The target is cytidylate kinase from Clostridium, with this sequence: MKITITGDLYSGKSSVAKGVCEVMDYTYFSVGELQRRLAVEKGMSIMEYNDYVFQNNLDHEVDNRTMAIGIENENFIFDARLAWYFIPNSFKIYFKVDIDIAVERAMESNRGECENYTCVQEAKERIIGRRRLEVTRFNEIYNIDIDNDSNYDLVIDTSHMTMKAVIEKTIEKLRECSDKK

The binder starts as this minibinder: QDDDDELYDLVDELYDRFLANVTKGFGGILILLADIFDEIMDSPNSFNDPDDNDFDDEEIEQFIEFLEKILEQQ

The two are predicted to dock like this:
């Protein structure tokens, strides 16, 4: 099966996807790892590769390699913002999280301690504002709406679930889709 | 760790500044930077497995330098 994932920042999508890949014996792909591989192919550092891509308008090279991975491989999860768009025959999963839970997770991972209401509200406003800008930019460039749930075959809310429970639910849903064939 | 917090704070700030300015013709690199940002910021927390791979500090520093370079050219 070909699977693509995206989701809200702090949804835990990548940890879930890696756990699903372990259980199902699937290959996990990411853009970060693809970028590293492309840099090595050019004999460049990641910084040099990013500059090379930027200066030469070659950002589509990552997109083309994503499409090629989708054509050439089976039994994978591709973790990327627009993998669903570039691998249109994939089963498309979106992992979402309530904003208040996202803020809580963000404060646990990066700062350790955010002890006052003002700091929490600033983090919340930043996460919301960033997402709105991202939606606008992706719409301007690709004429898509990443917040449109109709893009995706499965939407999973991680807000009130453990990682293990989300992994189990995801596998259950994937098996239901596989059985329809 | 205070040094790690400083790197993630810089990534947050610089990525937001990039998004605010990307309409100036840098849209083609947005996808690459957005995916790297997600992978950096998907750090360990009460939900995630603490052994999940993130970018190491050197790679995060390289991402910061690249964002700074882009912002200077705007």
């Amino acid at each position: 099966m070909k699977i693509t994932i995206t989701g809200d920042l702090y949804s835990g999508k990548s940890s879930v996807a890696k756990g699903v890949c372990e259980v199902m014996d699937y290959t996990y792909f990411s853009v970060g790892e693809l970028q590293r591989r492309l840099a090595v192919e050019k004999g460049m550092s990641i910084m040099e590769y990013n500059d090379y891509v930027f200066q030469n308008n070659l950002d589509h090279e990552v997109d083309n390699r994503t499409m090629a991975i989708g054509i050439e491989n089976e039994n994978f999860i591709f973790d990327a913002r627009l993998a669903w768009y570039f691998i249109p025959n994939s089963f498309k999963i979106y992992f979402k999280v309530d904003i208040d839970i996202a803020v809580e997770r963000a404060m646990e991972s990066n700062r350790g301690e955010c002890e006052n209401y003002t700091c929490v509200q600033e983090a919340k406003e930043r996460i919301i504002g960033r997402r709105r800008l991202e939606v606008t930019r992706f719409n301007e460039i690709y004429n898509i709406d990443i917040d449109n749930d109709s893009n995706y075959d499965l939407v999973i809310d991680t807000s009130h679930m453990t990682m293990k429970a989300v992994i189990e639910k995801t596998i259950e849903k994937l098996r239901e889709c596989s059985d329809k064939k | 760790q205070d040094d790690d917090d400083e790197l993630y704070d810089l990534v947050d700030e610089l990525y937001d500044r990039f998004l605010a300015n990307v309409t100036k013709g840098f849209g083609g690199i947005l996808i690459l930077l957005a995916d790297i940002f997600d992978e950096i910021m998907d750090s360990p927390n009460s939900f995630n497995d603490p052994d999940d791979n993130d970018f190491d500090d050197e790679e995060i520093e390289q991402f910061i330098e690249f964002l700074e370079k882009i912002l200077e050219q705007q």

Every structure and binding effect here comes from computation rather than measurement.

How would tryptophan in place of Asp12 and glutamate in place of Asp16 change the binder's interaction with the target? Probably very little, the prediction says. Both aspartates, on the binder's first helix, form salt bridges with the target's Arg130. The variant loses these, but Glu16 keeps a bridge to the target's Arg126, and Trp12 lies against its Leu9, Arg126, Ile127 and Arg130. Added packing may offset the lost charge pairs. The starting design remains the parent, the best so far and the base for further edits.

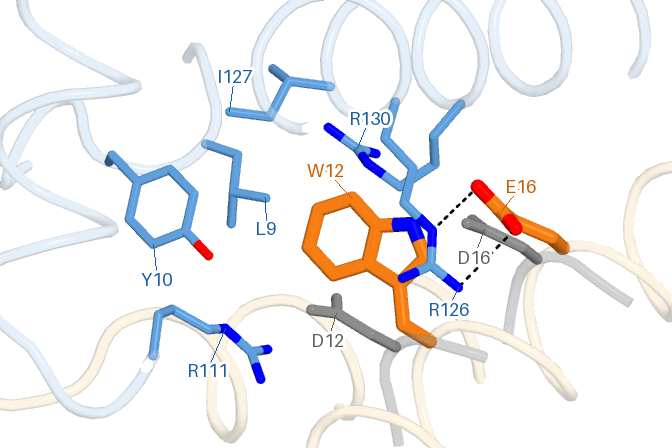
Trp12 and Glu16 near the target's Leu9, Arg126, Ile127 and Arg130, with old side chains gray, new ones orange and target residues blue. Each close-up shows one of several predicted models, with close polar atoms joined by dashes; a bond that most other predictions lack is treated as absent in the text.

Is this binder improved by serine in place of Asp5, leucine in place of Phe47 and threonine in place of Gln73? It appears not; predicted binding holds level. Phe47, in a binder loop, touches a broad target patch including Gly12, Val16, Arg105 and Met163, while leucine finds no stable contact. Ser5 gives up the target's Arg111, and Thr73 settles against its Phe54. The contacts don't explain why losing so much costs so little.

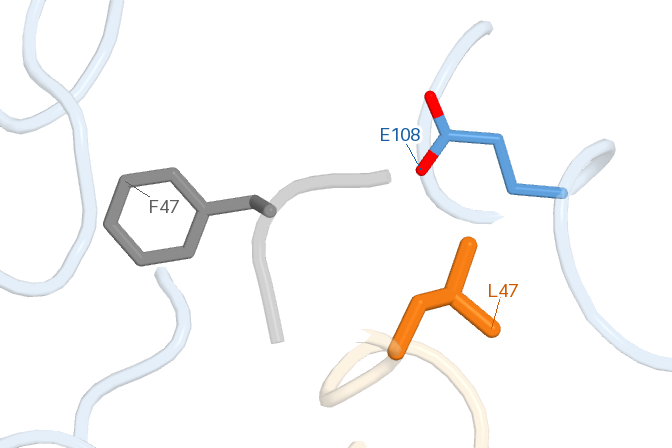
Leucine in place of Phe47 near the target's Glu108, with the old binder overlaid on the new pose.

In which direction do valine in place of Leu19 and isoleucine in place of Asp35 push binding? Downward, as modelled. Val19 retains leucine's contacts with the target's Leu133, Glu134 and Arg137. On the binder's second helix, Ile35 still sits against the target's Val31, Ala80 and Arg81, but its hydrocarbon side chain cannot make aspartate's hydrogen bond to the Arg81 backbone. That loss is a plausible cause, though neither edit is tested alone.

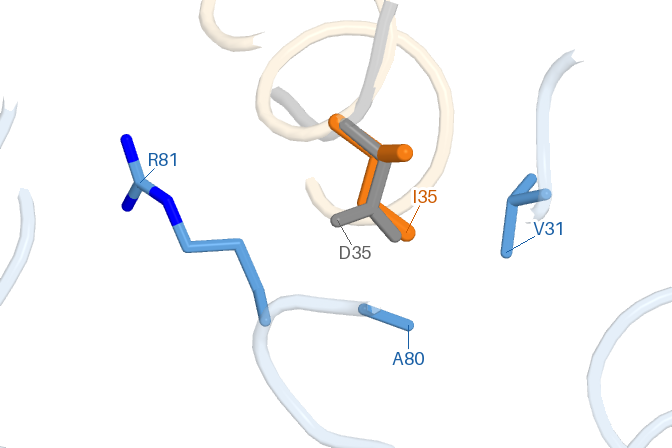
Isoleucine in place of Asp35, beside the target's Val31, Ala80 and Arg81.

How do phenylalanine in place of Tyr8 and aspartate in place of Glu59 rate as edits? Neutral for predicted binding, most likely. Tyr8 rests on the target's Asn110, whereas Phe8 only brushes its Arg111. On the binder's third helix, the shorter Asp59 still reaches the target's Arg36, preserving the salt bridge.

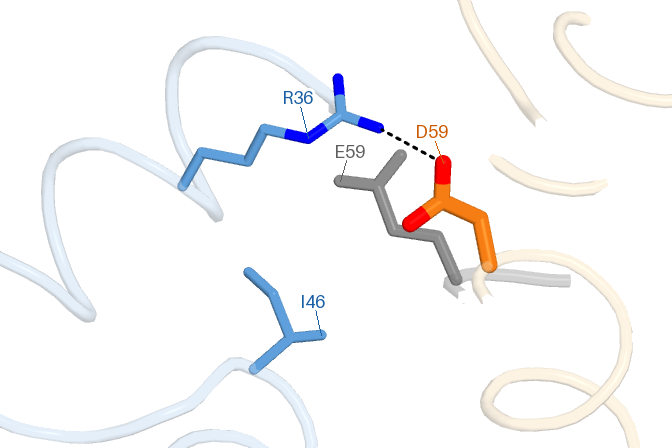
Aspartate in place of Glu59, with the target's Arg36 and Ile46.

What would asparagine in place of Gly28, leucine in place of Phe47 and proline in place of Phe66 do to the interaction? They are predicted to weaken it. Asn28 gains a hydrogen bond to the backbone of the target's Leu58, while Leu47 holds only its Arg105. Pro66 keeps the target's Met47 and Asn50 but loses Asp51 and Phe54. Since Leu47 was tolerated earlier, suspicion falls on the other edits, especially proline, which removes an aromatic ring and tends to disrupt helices.

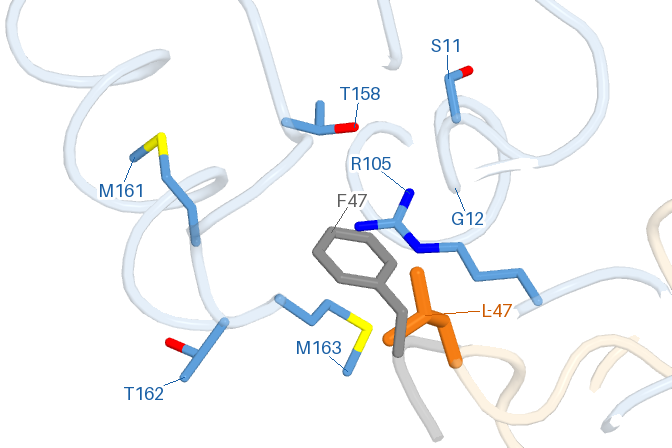
Leucine in place of Phe47, with target residues including Gly12, Arg105, Thr158 and Met163.

Do proline in place of Asp35 and serine in place of Asn48 improve the binder? It appears not; computed binding worsens. Pro35 touches only the target's Val31, losing Ala80 and the hydrogen bond to Arg81. In the binder's loop, Ser48 fails to reproduce asparagine's hydrogen bond to the target's Ser15. Both variants lacking Asp35 fare worse, which suggests its bond matters, although each carries a second edit.

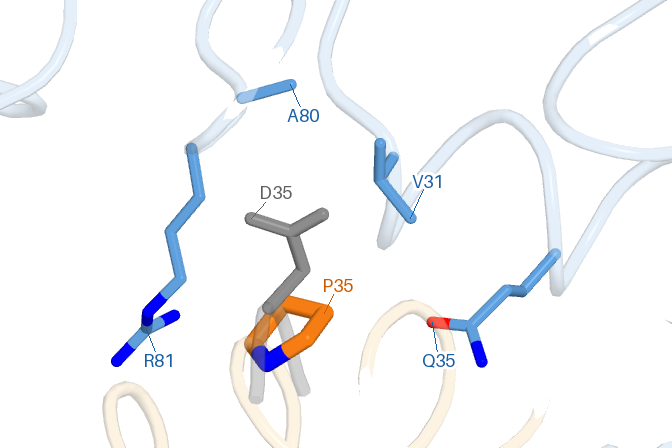
Proline in place of Asp35, near the target's Val31, Gln35, Ala80 and Arg81.

Which way do isoleucine in place of Phe26 and lysine in place of Glu59 move binding? Nowhere; the prediction stays put. The binder's loop loses its ring against the target's Phe54, and Lys59 turns the salt bridge with the target's Arg36 into a meeting of like charges. Both look unfavorable, so these contacts may contribute little, or new packing on the target's Val53 and Met47 may compensate.

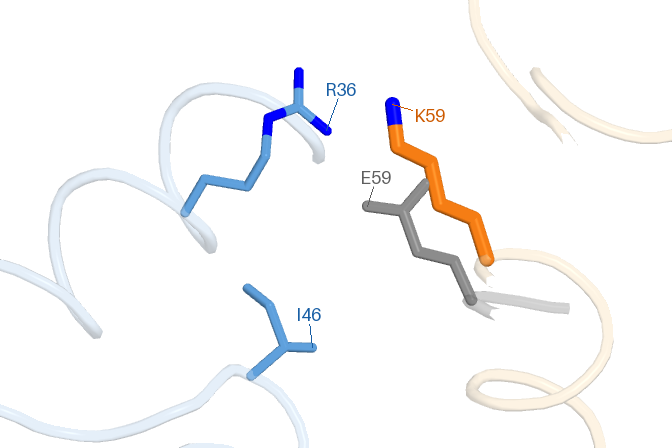
Lysine in place of Glu59, with the target's Arg36 and Ile46.

How should we rate leucine in place of Ile29 together with leucine in place of Phe47? Most likely neutral, going by the model. Leu29, on the binder's second helix, keeps the contact with the target's Phe54 and adds a backbone hydrogen bond to its Asp59. Leu47 leaves phenylalanine's patch for the target's Ser109 and Arg111. Again, the aromatic ring in this loop seems replaceable.

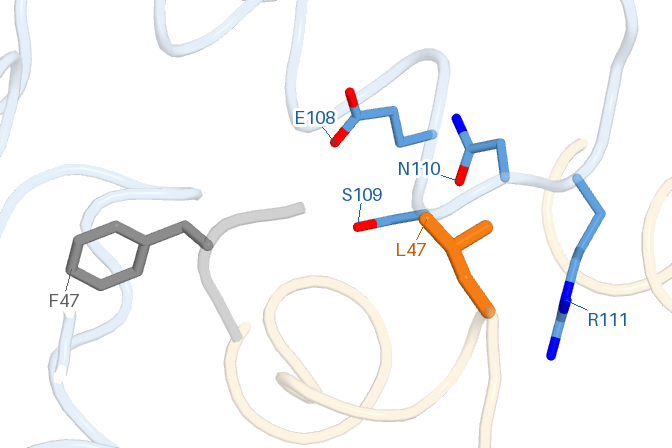
Leucine in place of Phe47 near the target's Glu108 through Arg111, with the old binder overlaid on the new pose.

How would methionine in place of Tyr8 and phenylalanine in place of Leu32 change the interaction? No real change is expected. Met8 only grazes the target's Asn110, where tyrosine made firmer contact. On the second helix, Leu32 touches the target's Gln35, and the larger Phe32 also reaches Val31, Asn50 and Val62. There is apparently room for a ring, but filling it brings this variant no net gain.

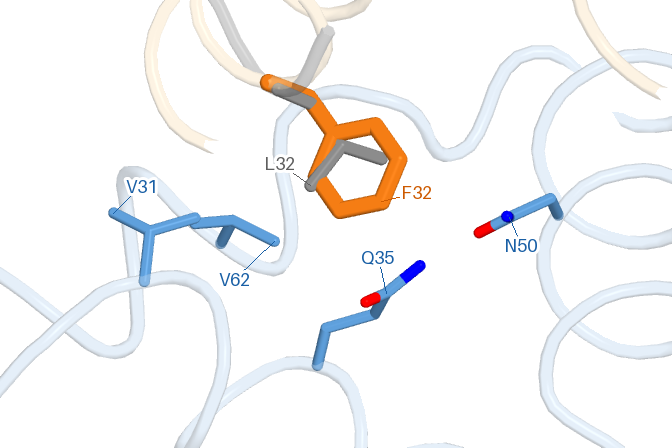
Phenylalanine in place of Leu32, among the target's Val31, Gln35, Asn50 and Val62.

Is the binder improved by alanine in place of both Asp12 and Gln62? It appears so in the prediction, and this variant becomes the parent. Ala12 gives up packing on the target's Arg126 and the salt bridge with Arg130. On the third helix, Ala62 nestles against the target's Met47, which glutamine only skimmed. That closer fit may help, as may alanine's preference for helices, but the contacts don't fully explain the gain and neither edit can claim it alone.

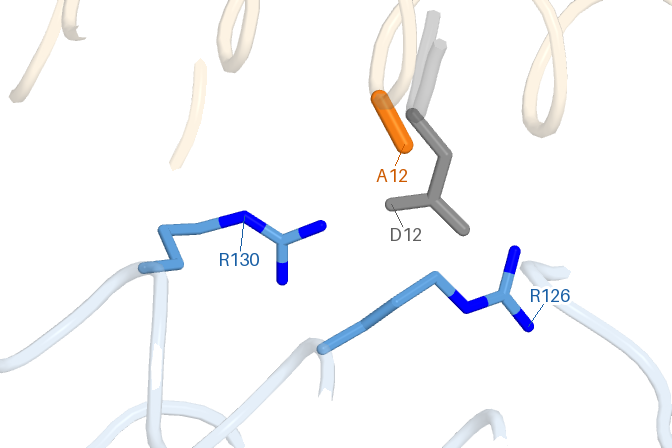
Alanine in place of Asp12, near the target's Arg126 and Arg130.

In which direction do phenylalanine in place of Ala20 and aspartate in place of Phe47 push the new parent's binding? Neither way, as computed. Position 20 hydrogen bonds to the target's Arg137 through its backbone, so the bond survives the swap. Asp47 has no lasting contact, and the binder's Ser46 loses its hydrogen bond to the target's Glu108. This stretch of loop seems to contribute less than its many contacts imply.

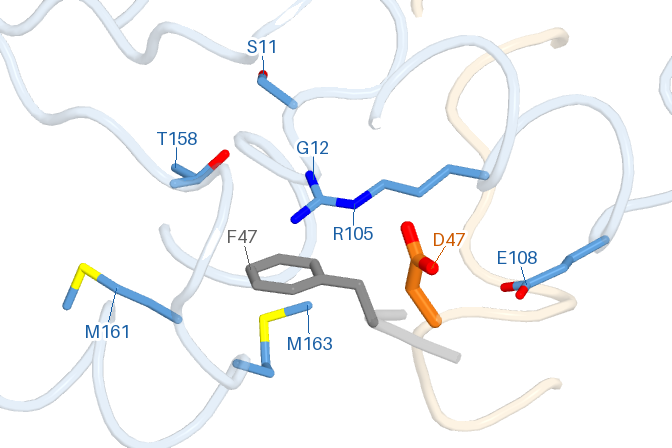
Aspartate in place of Phe47, with target residues including Gly12, Arg105, Glu108 and Met163.

How do phenylalanine in place of Thr23, glutamine in place of Pro44 and lysine in place of Ser46 rate? Neutral, most likely, for modelled binding. All three lie in binder loops. Position 23 has no consistent contact before or after, and position 44 only glances off the target. Lys46 trades serine's hydrogen bond to the target's Glu108 for a backbone bond to its Arg105, perhaps an even exchange.

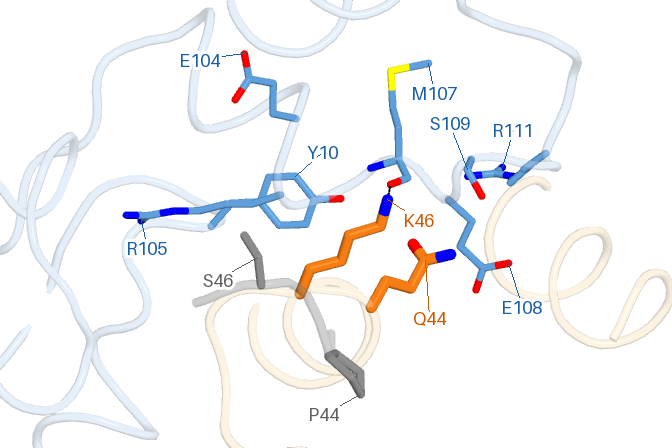
Lysine in place of Ser46 and glutamine in place of Pro44, near the target's Tyr10, Arg105, Glu108 and Arg111.

What would glutamate in place of Asp16, aspartate in place of Leu19 and histidine in place of Ile29 do to the interaction? They are predicted to weaken it greatly. Glu16 loses the salt bridge to the target's Arg130, while His29 adds contacts with its Val53 and Phe54. Asp19 abandons leucine's hold on the target's Leu133, Glu134 and Arg137, and the binder's Ala20 and Val22 also let go of Arg137. Putting a negative charge beside a leucine and a glutamate is the likeliest culprit, particularly as Glu16 was tolerated before, but the edit isn't isolated.

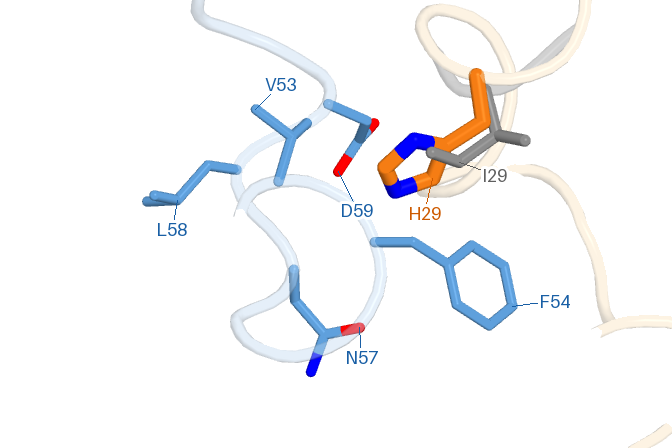
Histidine in place of Ile29, with the target's Val53, Phe54 and Asp59.

Do tyrosine in place of Ile29, serine in place of Ala34 and valine in place of Ile70 improve the binder? It appears so: predicted binding strengthens, and this variant takes over as parent. In the outgoing parent, Ile29 rests on the target's Asp59; Tyr29 adds a backbone hydrogen bond there and packs against its Phe54. Ser34 gains a backbone bond to the target's Arg81 but leaves Phe138, and Val70 stays on Phe54. The backbones of the binder's Gly27 and Gly28 now bond to the target's Tyr142. The second helix may be better seated, with the credit belonging to the set.

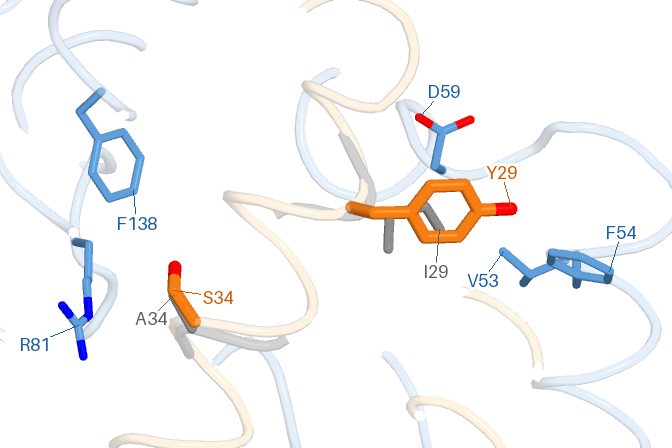
Tyrosine in place of Ile29 and serine in place of Ala34, with the target's Phe54, Asp59, Arg81 and Phe138.

Where do methionine in place of Phe37, serine in place of Asp38 and leucine in place of Met41 push binding? Nowhere much, by prediction. Along the second helix, Met37 loses the target's Arg130, while Leu41 keeps its Leu9. Ser38 replaces salt bridges to the target's Lys13 and Arg81 with a hydrogen bond to Arg81. It also removes a negative charge near the target's Asp79, which may soften the loss.

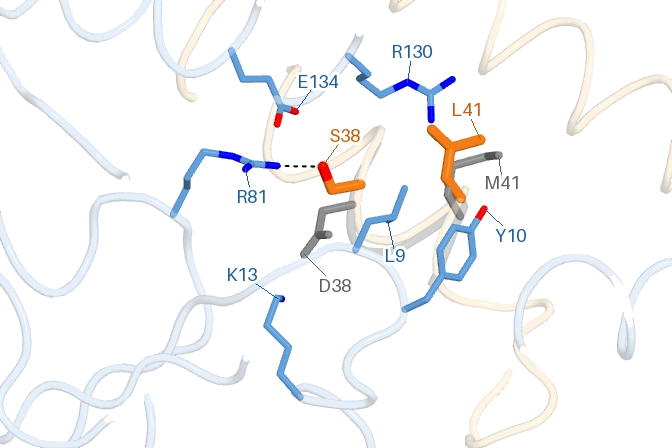
Serine in place of Asp38 and leucine in place of Met41, near the target's Leu9, Lys13 and Arg81.

How would histidine in place of Phe37, glutamate in place of Asp42 and alanine in place of Asn45 rate? Probably neutral in the model. His37 keeps a ring against the target's Arg130. The longer Glu42 hydrogen bonds to the backbone of the target's Gly12 as well as Tyr10, while Ala45 stays on Tyr10 but loses Arg105. With the binder's Asp38 also losing its bridge to the target's Lys13, gains and losses may cancel.

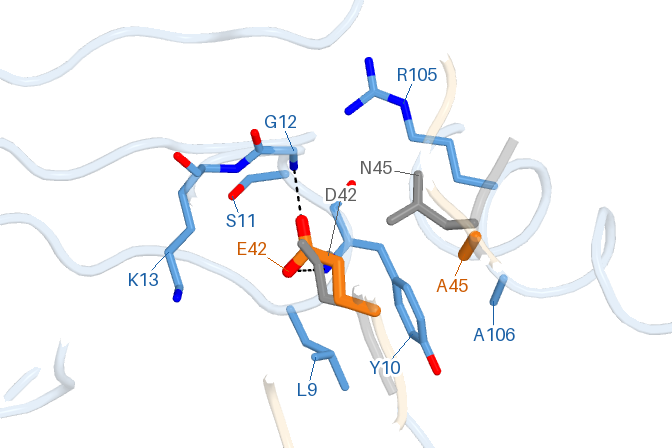
Glutamate in place of Asp42 and alanine in place of Asn45, near the target's Tyr10, Gly12 and Arg105.

The best design overall carries Ala12, Tyr29, Ser34, Ala62 and Val70. It is predicted to bind better than the start, with a confidently modelled interface, and its sequence is: QDDDDELYDLVAELYDRFLANVTKGFGGYLILLSDIFDEIMDSPNSFNDPDDNDFDDEEIEAFIEFLEKVLEQQ

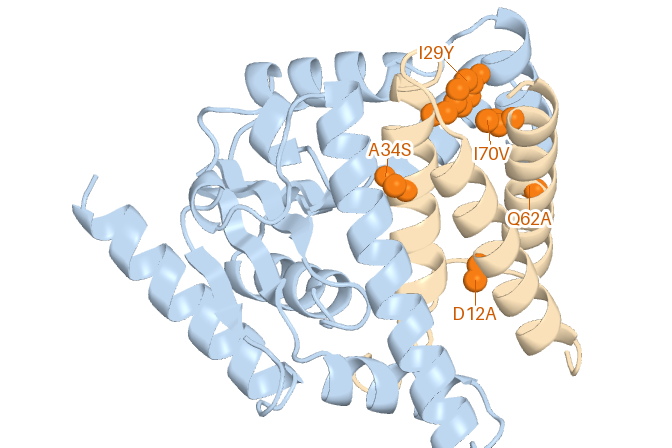
The whole final complex, with the target pale blue, the binder pale orange and side chains that differ from the start as orange spheres.

What does this target want from a binder? The predictions favor a hydrophobic side chain such as leucine at binder position 19, against the target's Leu133 and Glu134, and aspartate at 35, bonding to the backbone of its Arg81. Around the target's Phe54, Asn50 and Met47, they favor tyrosine at binder position 29, phenylalanine at 66 and alanine at 62. Ala12, Ser34 and Val70 accompany the gains, though all of these preferences rest on combined edits.

The predictions argue against a negative charge at binder position 19, losing the hydrogen bond at 35, and proline within the contacting helices. They are far more forgiving at binder positions 8, 47 and 59, where even broad packing or a salt bridge can go without an evident cost.